Q: The target is a four helix bundle protein from Bacteroidota: MVWQKAIEFTKIILALTNEIKGHYRLLEQLEAAAASVPQNIAEGKGRVSTKEFIHFLYISRGSLYEAITVVLLLHNINLIDDNKLEELEGLGIEITKMLNSLISKERKKLLAD

The starting minibinder is: MSRFEFLLDIAEELLPWLKKHDHPAYEPFKEIVDYAKENPGEEGTEELLEENVIVEGFRRAEIEKNQ

Backbone model:
């Protein structure tokens, strides 16, 4: 389930930010973006309309992309190593594929009305 | 999905945002994104795309904080 993968990503981010000293505004931004990924999946799941569900899935994907952008910056300034970047990007790719698949499935429901 | 395709997806979400805000970085960033799409296997293109995704992603985050 994509929600479980989003939680895994968020847990890794929270562990990572707990180890980094300084850059506290940037790290708060990263934590918020990461937490928003599973939060928006859950929010969309709680809605009654397929259109609203799709909307929250897109918001979740945007939050993931924001988190990845900050991860890329952290790597660029040598605050995380190559292995951590690969781990987080790998999860990001997996979650994106799952979100895109779910969005496609839900969009087909709208077209079948 | 390759890492290169992932970076392109992120970049393509940033482009409409820059255009909506009429930001002068839109055209230079669009040129880089278009170049990357046309030259996916060229050495250095993934790194170029990544560097610009970082810059423009951070720019979006800064502007959104003030809105």
């Amino acid at each position: 389930m994509v929600w479980q993968k989003a939680i895994e990503f968020t847990k890794i981010i929270l562990a990572l930010t707990n180890e980094i000293k300084g850059h506290y505004r940037l790290l708060e931004q990263l934590e918020a973006a990461a937490a928003s990924v599973p939060q928006n999946i859950a929010e969309g799941k709680g809605r009654v309309s397929t259109k609203e569900f799709i909307h929250f899935l897109y918001i979740s994907r945007g939050s993931l992309y924001e988190a990845i952008t900050v991860v890329l910056l952290l790597h660029n300034i040598n605050l995380i190593d190559d292995n951590k970047l690969e781990e987080l990007e790998g999860l990001g790719i997996e979650i994106t594929k799952m979100l895109n698949s779910l969005i496609s499935k839900e969009r087909k429901k709208l077209l079948a009305d | 999905m390759s890492r290169f395709e992932f970076l392109l997806d992120i970049a393509e979400e940033l482009l409409p945002w820059l255009k909506k805000h009429d930001h002068p970085a839109y055209e230079p960033f669009k040129e880089i994104v278009d170049y990357a799409k046309e030259n996916p296997g060229e050495e250095g293109t993934e790194e170029l795309l990544e560097e610009n995704v970082i810059v423009e992603g951070f720019r979006r985050a800064e502007i959104e904080k003030n809105q």

A: Every structure and outcome here is a model's prediction, not an experimental result.

Q: What happens to binding when the binder carries Met1 to His and Glu13 to Asp?

A: Predicted binding deteriorates, so the starting design remains the current lead. In the opening loop, His1 keeps methionine's contacts with target Ile93 and Lys97 but loses Thr96. In helix 1, Asp13 still touches target Tyr65 but loses the salt bridge to Arg61, probably because it is shorter.

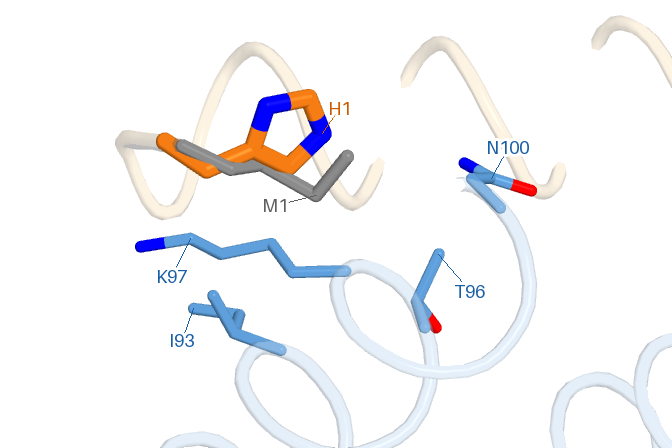
Met1 to His near target Ile93, Thr96 and Lys97, with the old side chain gray, the new one orange and target residues blue. Dashes in these pictures mark polar contacts in a single prediction; the text follows the consensus of the predictions, so the two can differ.

Q: How would you classify the effect of Asp9 to Gly, Ile54 to Val and Ala61 to Val?

A: Predicted binding is about unchanged, and none is kept. Gly9 nearly leaves target Tyr65. In helix 3, Val54 loses target Asn76, while Val61 settles against target Gln29. Small losses and gains may cancel.

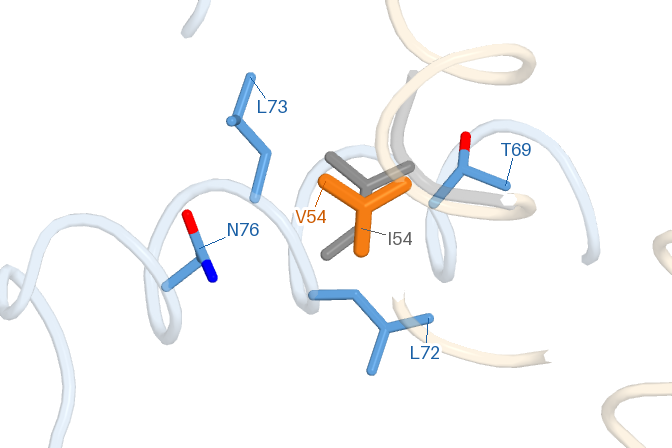
Ile54 to Val near target Leu72, Leu73 and Asn76.

Q: Better, worse or tie for Arg3 to Met, Asp9 to Val and Glu13 to Arg?

A: Far worse, by prediction. The variant cannot be placed reliably, so its contacts are unknown. Removing the side chains that form salt bridges with target Glu89 and Arg61 is a plausible cause.

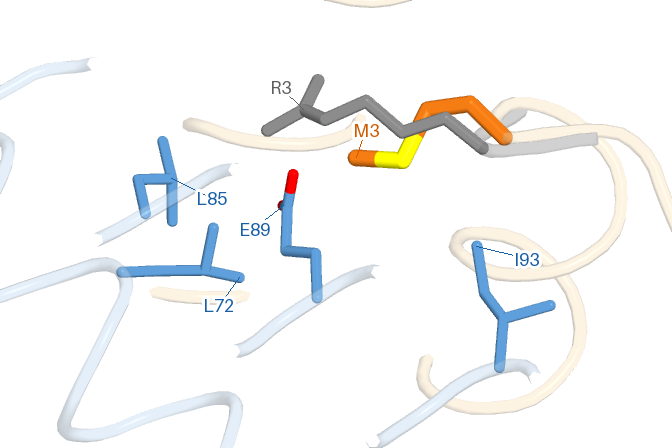
Arg3 to Met, overlaid on the earlier pose, near target Glu89 and Ile93.

Q: Will Ile10 to Val, Ala61 to Val and Glu64 to Lys make binding worse?

A: No, it is predicted to be better, and this becomes the current lead. Glu64 has no stable partner, whereas Lys64 forms a salt bridge with target Glu66, which binder Arg60 now also touches. The larger Val61 rests against target Leu26 and Gln29, while Val10 keeps target Tyr65 but loses Ile68. Charge pairing and added packing may both help.

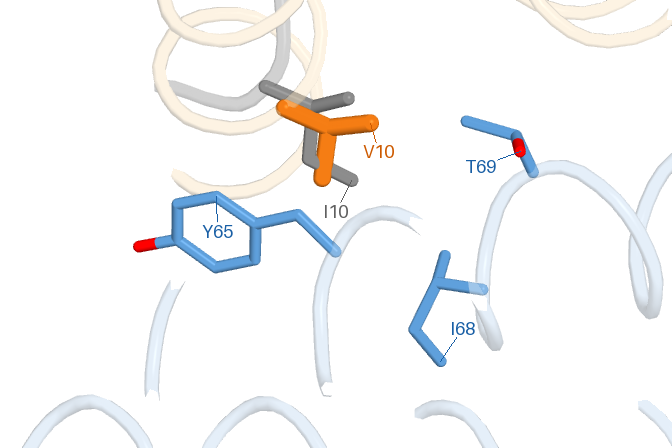
Ile10 to Val near target Tyr65, Ile68 and Thr69.

Q: What happens with Glu50 to Asp, Val53 to Ile and Phe58 to Ile?

A: Predicted binding deteriorates sharply. The shorter Asp50 nearly loses target Leu72, and binder Arg60 leaves target Glu66. Ile53 gains packing against target Thr69 and Leu72, and Ile58 keeps target Leu73, so the contacts hardly explain so large a drop.

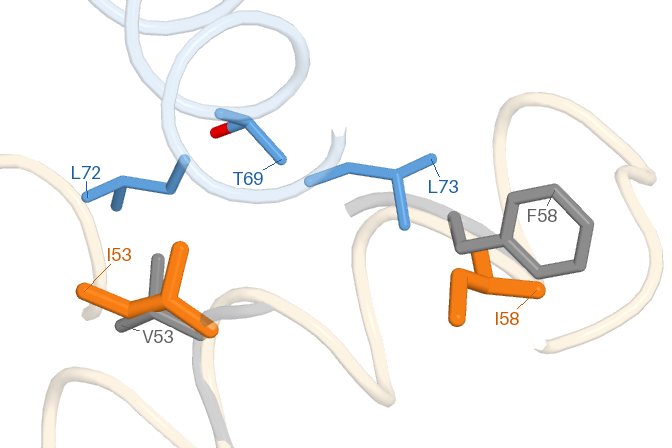
Val53 to Ile and Phe58 to Ile near target Thr69, Leu72 and Leu73.

Q: Is binding increased, decreased or unchanged by Phe6 to Trp, Val10 to Met and Glu13 to Met?

A: Greatly decreased, in the prediction. Phe6, in helix 1, lies against target Tyr65, Ile68, Gly92 and Ile93; tryptophan adds Glu89 and a hydrogen bond to Thr96. Met10 reaches target Ile68, and Met13 loses target Gly62. Meanwhile, binder helix 3 loses packing against target Asn76 and Glu66, so the extra bulk may shift the binder.

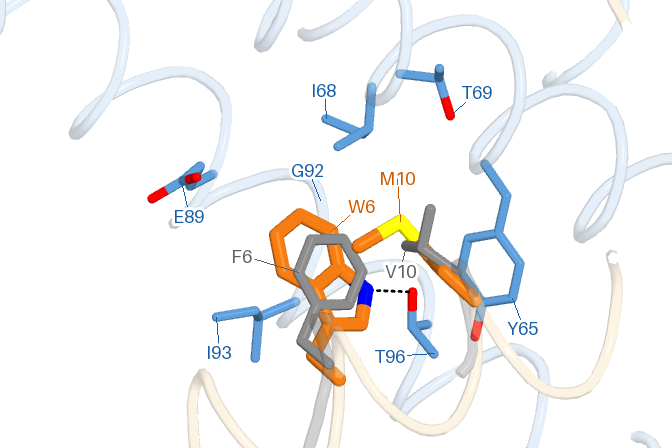
Phe6 to Trp and Val10 to Met near target Tyr65, Ile68, Ile93 and Thr96.

Q: Which tag fits Met1 to Leu, Arg3 to Ala and Lys65 to His: better, worse or tie?

A: Worse, by a large predicted margin. Leu1 keeps methionine's partners, and His65 adds a hydrogen bond to target Arg25. The likeliest cost is Ala3, too short and uncharged to replace arginine's packing and salt bridge with target Glu89.

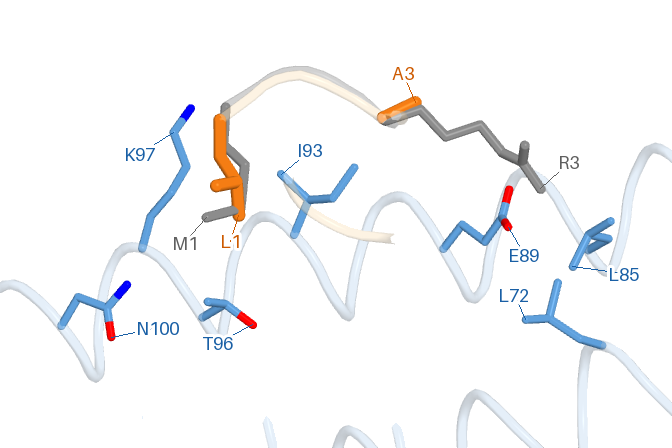
Met1 to Leu and Arg3 to Ala near target Glu89, Ile93 and Lys97.

Q: Will a variant with Phe6 to Tyr and Val10 to Glu bind worse?

A: Yes, far worse by prediction, with no dependable placement on the target. A hydroxyl and a charge enter positions that provide nonpolar packing around target Tyr65, and burying them may be costly.

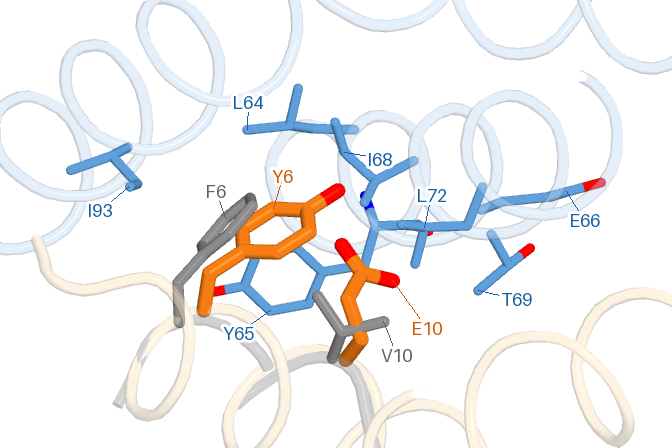
Phe6 to Tyr and Val10 to Glu, overlaid on the earlier pose, near target Tyr65, Ile68 and Ile93.

Q: What do Leu7 to Val and Glu50 to Arg do to binding?

A: It is expected to deteriorate. Position 7 only grazes the target either way. Arg50 trades packing against target Leu72 for a salt bridge with Glu89, while binder Arg3 loses its packing there. The arginines may compete for one partner.

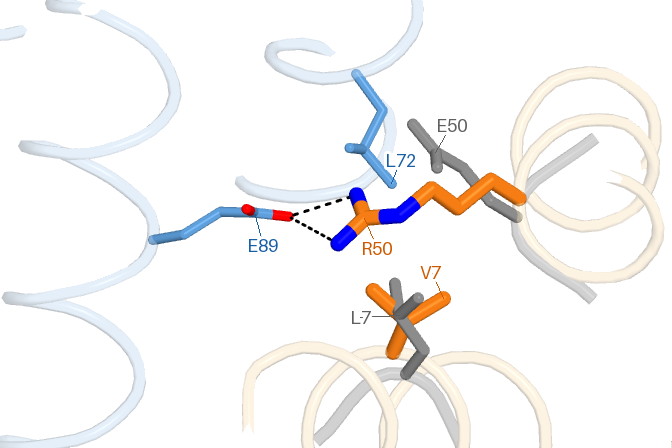
Glu50 to Arg and Leu7 to Val near target Leu72 and Glu89.

Q: How would you classify binding with Glu13 to Ser, Glu38 to Ala and Arg60 to Met?

A: Increased, according to the prediction, and all three enter the current lead. Ser13 keeps target Tyr65 but loses Gly62, Met60 loosens arginine's contact with target Glu66, and position 38, in helix 2, has no lasting target contact either way. Binder Val10 regains target Ile68, while Val61 loses target Gln29. These contacts leave the gain unexplained.

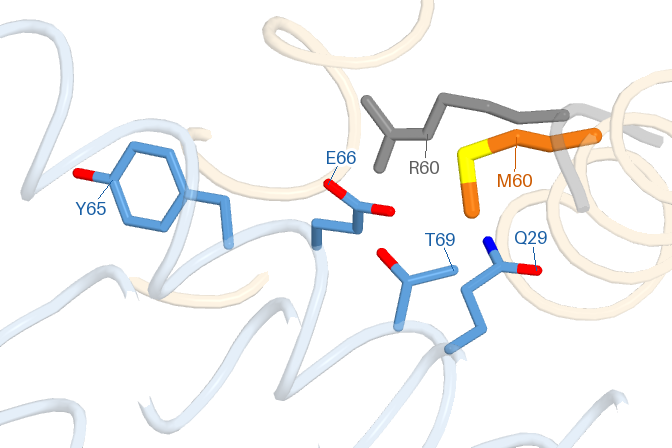
Arg60 to Met near target Gln29, Glu66 and Thr69.

Q: Better, worse or tie for Ile54 to Asn and Val61 to Ile?

A: Far worse, as modelled. Asn54 replaces packing against target Leu73 with a hydrogen bond to its backbone, which may not repay burying a polar amide beside leucines. Ile61 keeps target Leu26 and adds Val70, but could also contribute to the drop.

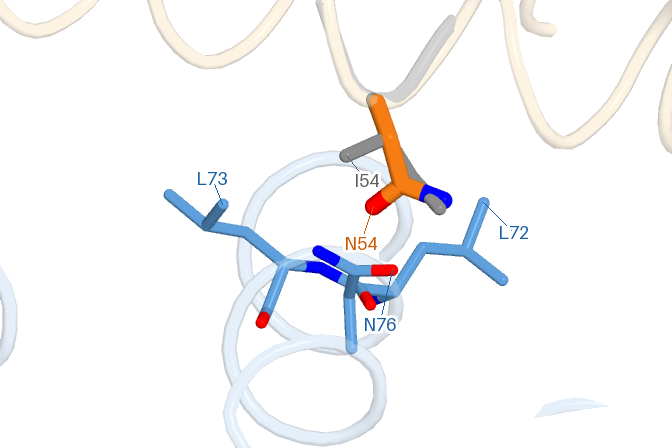
Ile54 to Asn near target Leu72, Leu73 and Asn76.

Q: Is binding going to be worse with Phe6 to Tyr and Leu14 to Ile?

A: Yes, it is predicted to be far worse. Position 14 only brushes target Thr69 either way. Tyr6 adds hydrogen bonds to target Thr96 and the Gly92 backbone, but binder Val10 loses target Ile68, and Val61 trades target Leu26 for Gln29. Accommodating the hydroxyl may disturb the wider fit.

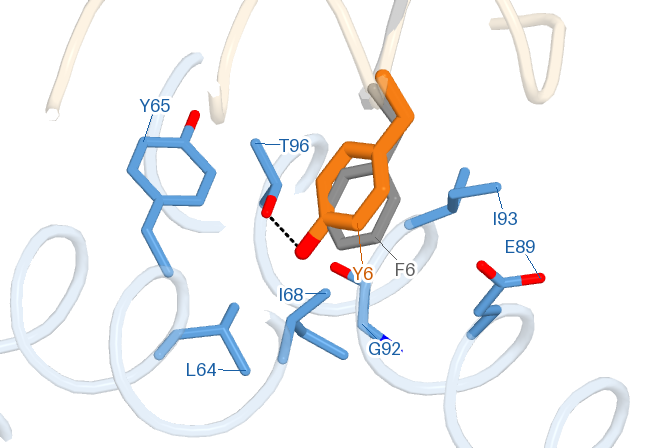
Phe6 to Tyr near target Tyr65, Gly92 and Thr96.

Q: What happens when the binder carries Arg3 to Tyr and Phe6 to Leu?

A: Computed binding deteriorates greatly. Tyr3 touches target Glu89 but cannot form a salt bridge. Leu6 keeps target Ile93 and picks up Glu89, but loses Tyr65, Ile68 and Gly92, suggesting that it cannot span the surface the flat ring covers.

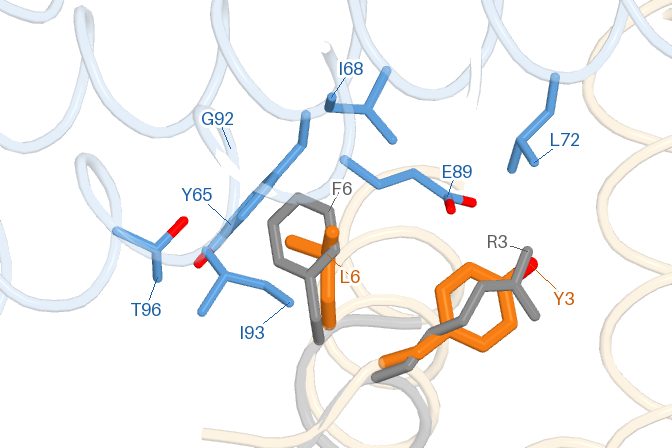
Phe6 to Leu and Arg3 to Tyr near target Tyr65, Ile68, Glu89 and Ile93.

Q: Increased, decreased or unchanged with Ile54 to Val, Phe58 to Glu and Lys65 to Ala?

A: Predicted binding is roughly unchanged, so the current lead stays. Val54 loses target Leu73, which Glu58 only skims, and Ala65 largely withdraws from target Arg25. Removing a positive charge near that arginine may offset the lost packing.

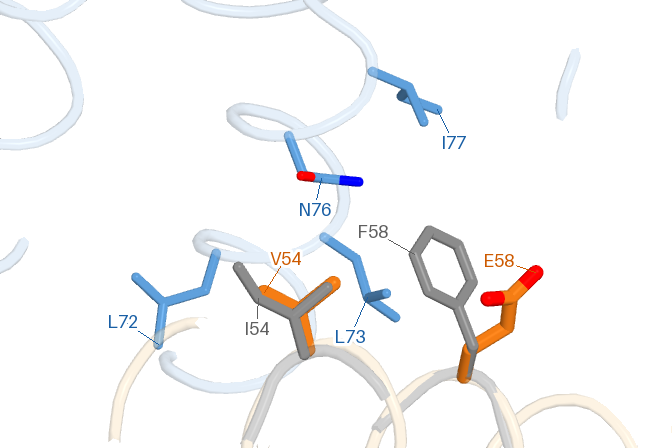
Ile54 to Val and Phe58 to Glu near target Leu72, Leu73, Asn76 and Ile77.

Q: How would you tag Arg3 to His with Ile54 to Ala?

A: Far worse, in the prediction. His3 holds target Glu89 by a hydrogen bond instead of a salt bridge, and binder Glu50 now sits near that same negative charge. The small Ala54 loses target Leu73. Either substitution could be responsible.

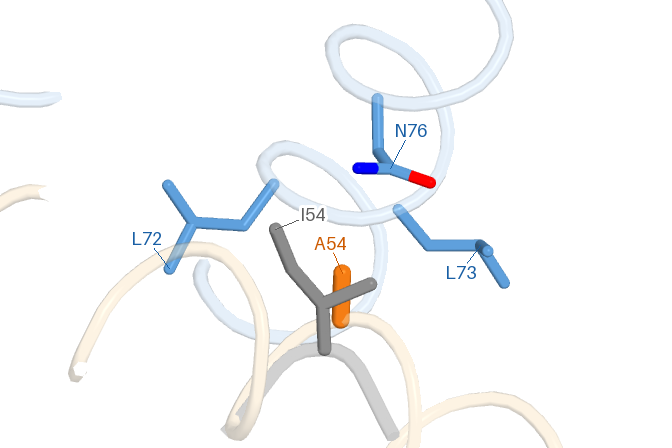
Ile54 to Ala near target Leu72, Leu73 and Asn76.

Q: Will Arg3 to Lys and Lys64 to Glu make binding worse?

A: Yes, predicted binding is worse. Lys3 keeps the salt bridge to target Glu89 but loses arginine's packing. Glu64 gains a hydrogen bond to target Gln29, yet its negative charge probably repels target Glu66, lysine's former partner.

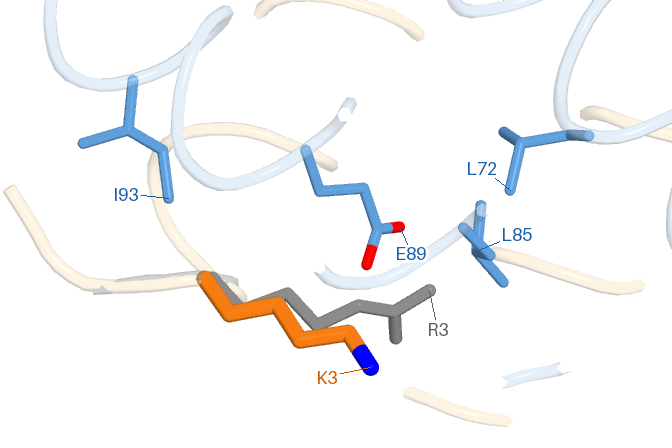
Arg3 to Lys near target Glu89 and Ile93.

Q: What happens to binding with Asp9 to Gly and Lys65 to Ala?

A: It is predicted to improve, and both are kept. Gly9 gives up packing and a hydrogen bond with target Tyr65, while binder Phe6 gains target Thr96 and Ile54 loses target Leu72. Ala65 still touches target Arg25, now without a like charge, which may help. Both substitutions appear in earlier tied rounds, where their companions may mask a benefit.

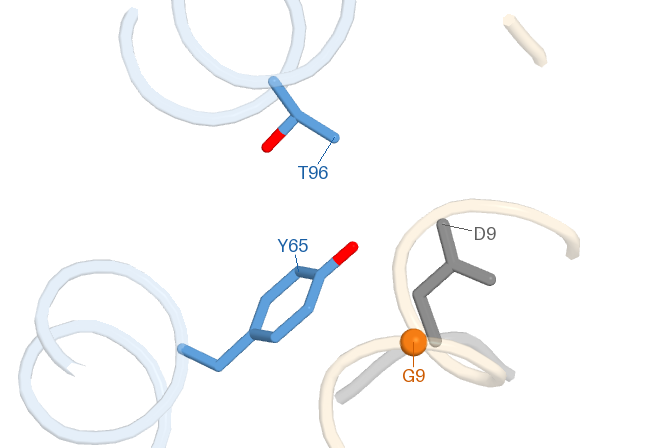
Asp9 to Gly near target Tyr65 and Thr96.

Q: Which design is best overall?

A: The current lead, predicted to bind far better than the start and with a confidently modelled interface: MSRFEFLLGVAESLLPWLKKHDHPAYEPFKEIVDYAKANPGEEGTEELLEENVIVEGFRMVEIKANQ

It carries Asp9 to Gly, Ile10 to Val, Glu13 to Ser, Glu38 to Ala, Arg60 to Met, Ala61 to Val, Glu64 to Lys and Lys65 to Ala.

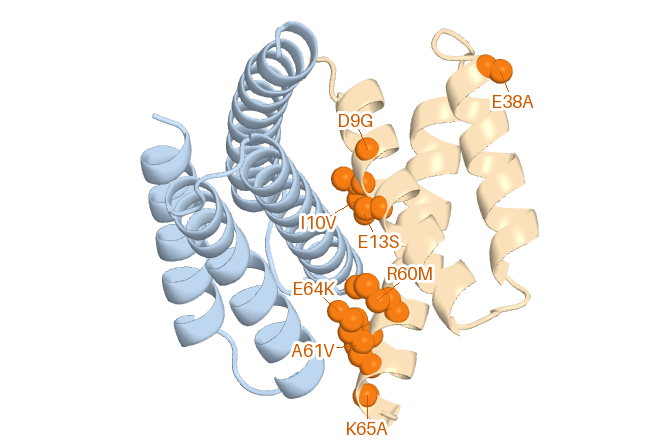
The final complex, with the target pale blue, the binder pale orange and substituted side chains as orange spheres.

Q: What does this target want from a binder?

A: No round isolates a substitution, so individual preferences are inferred. In binder helix 1, the predictions favor Arg3 against target Glu89, Phe6 across target Tyr65, Ile68, Gly92 and Ile93, and a compact nonpolar Val10, with small residues at 9 and 13.

In helix 3, they favor Glu50 against target Leu72, isoleucine or valine at 54 beside target Asn76, Val61 against target Leu26, Lys64 paired with target Glu66, and a small neutral residue at 65 beside target Arg25.

They disfavor replacing binder Arg3 or Phe6, even when new hydrogen bonds appear, putting asparagine or alanine at 54, and placing a negative charge at 10 or 64.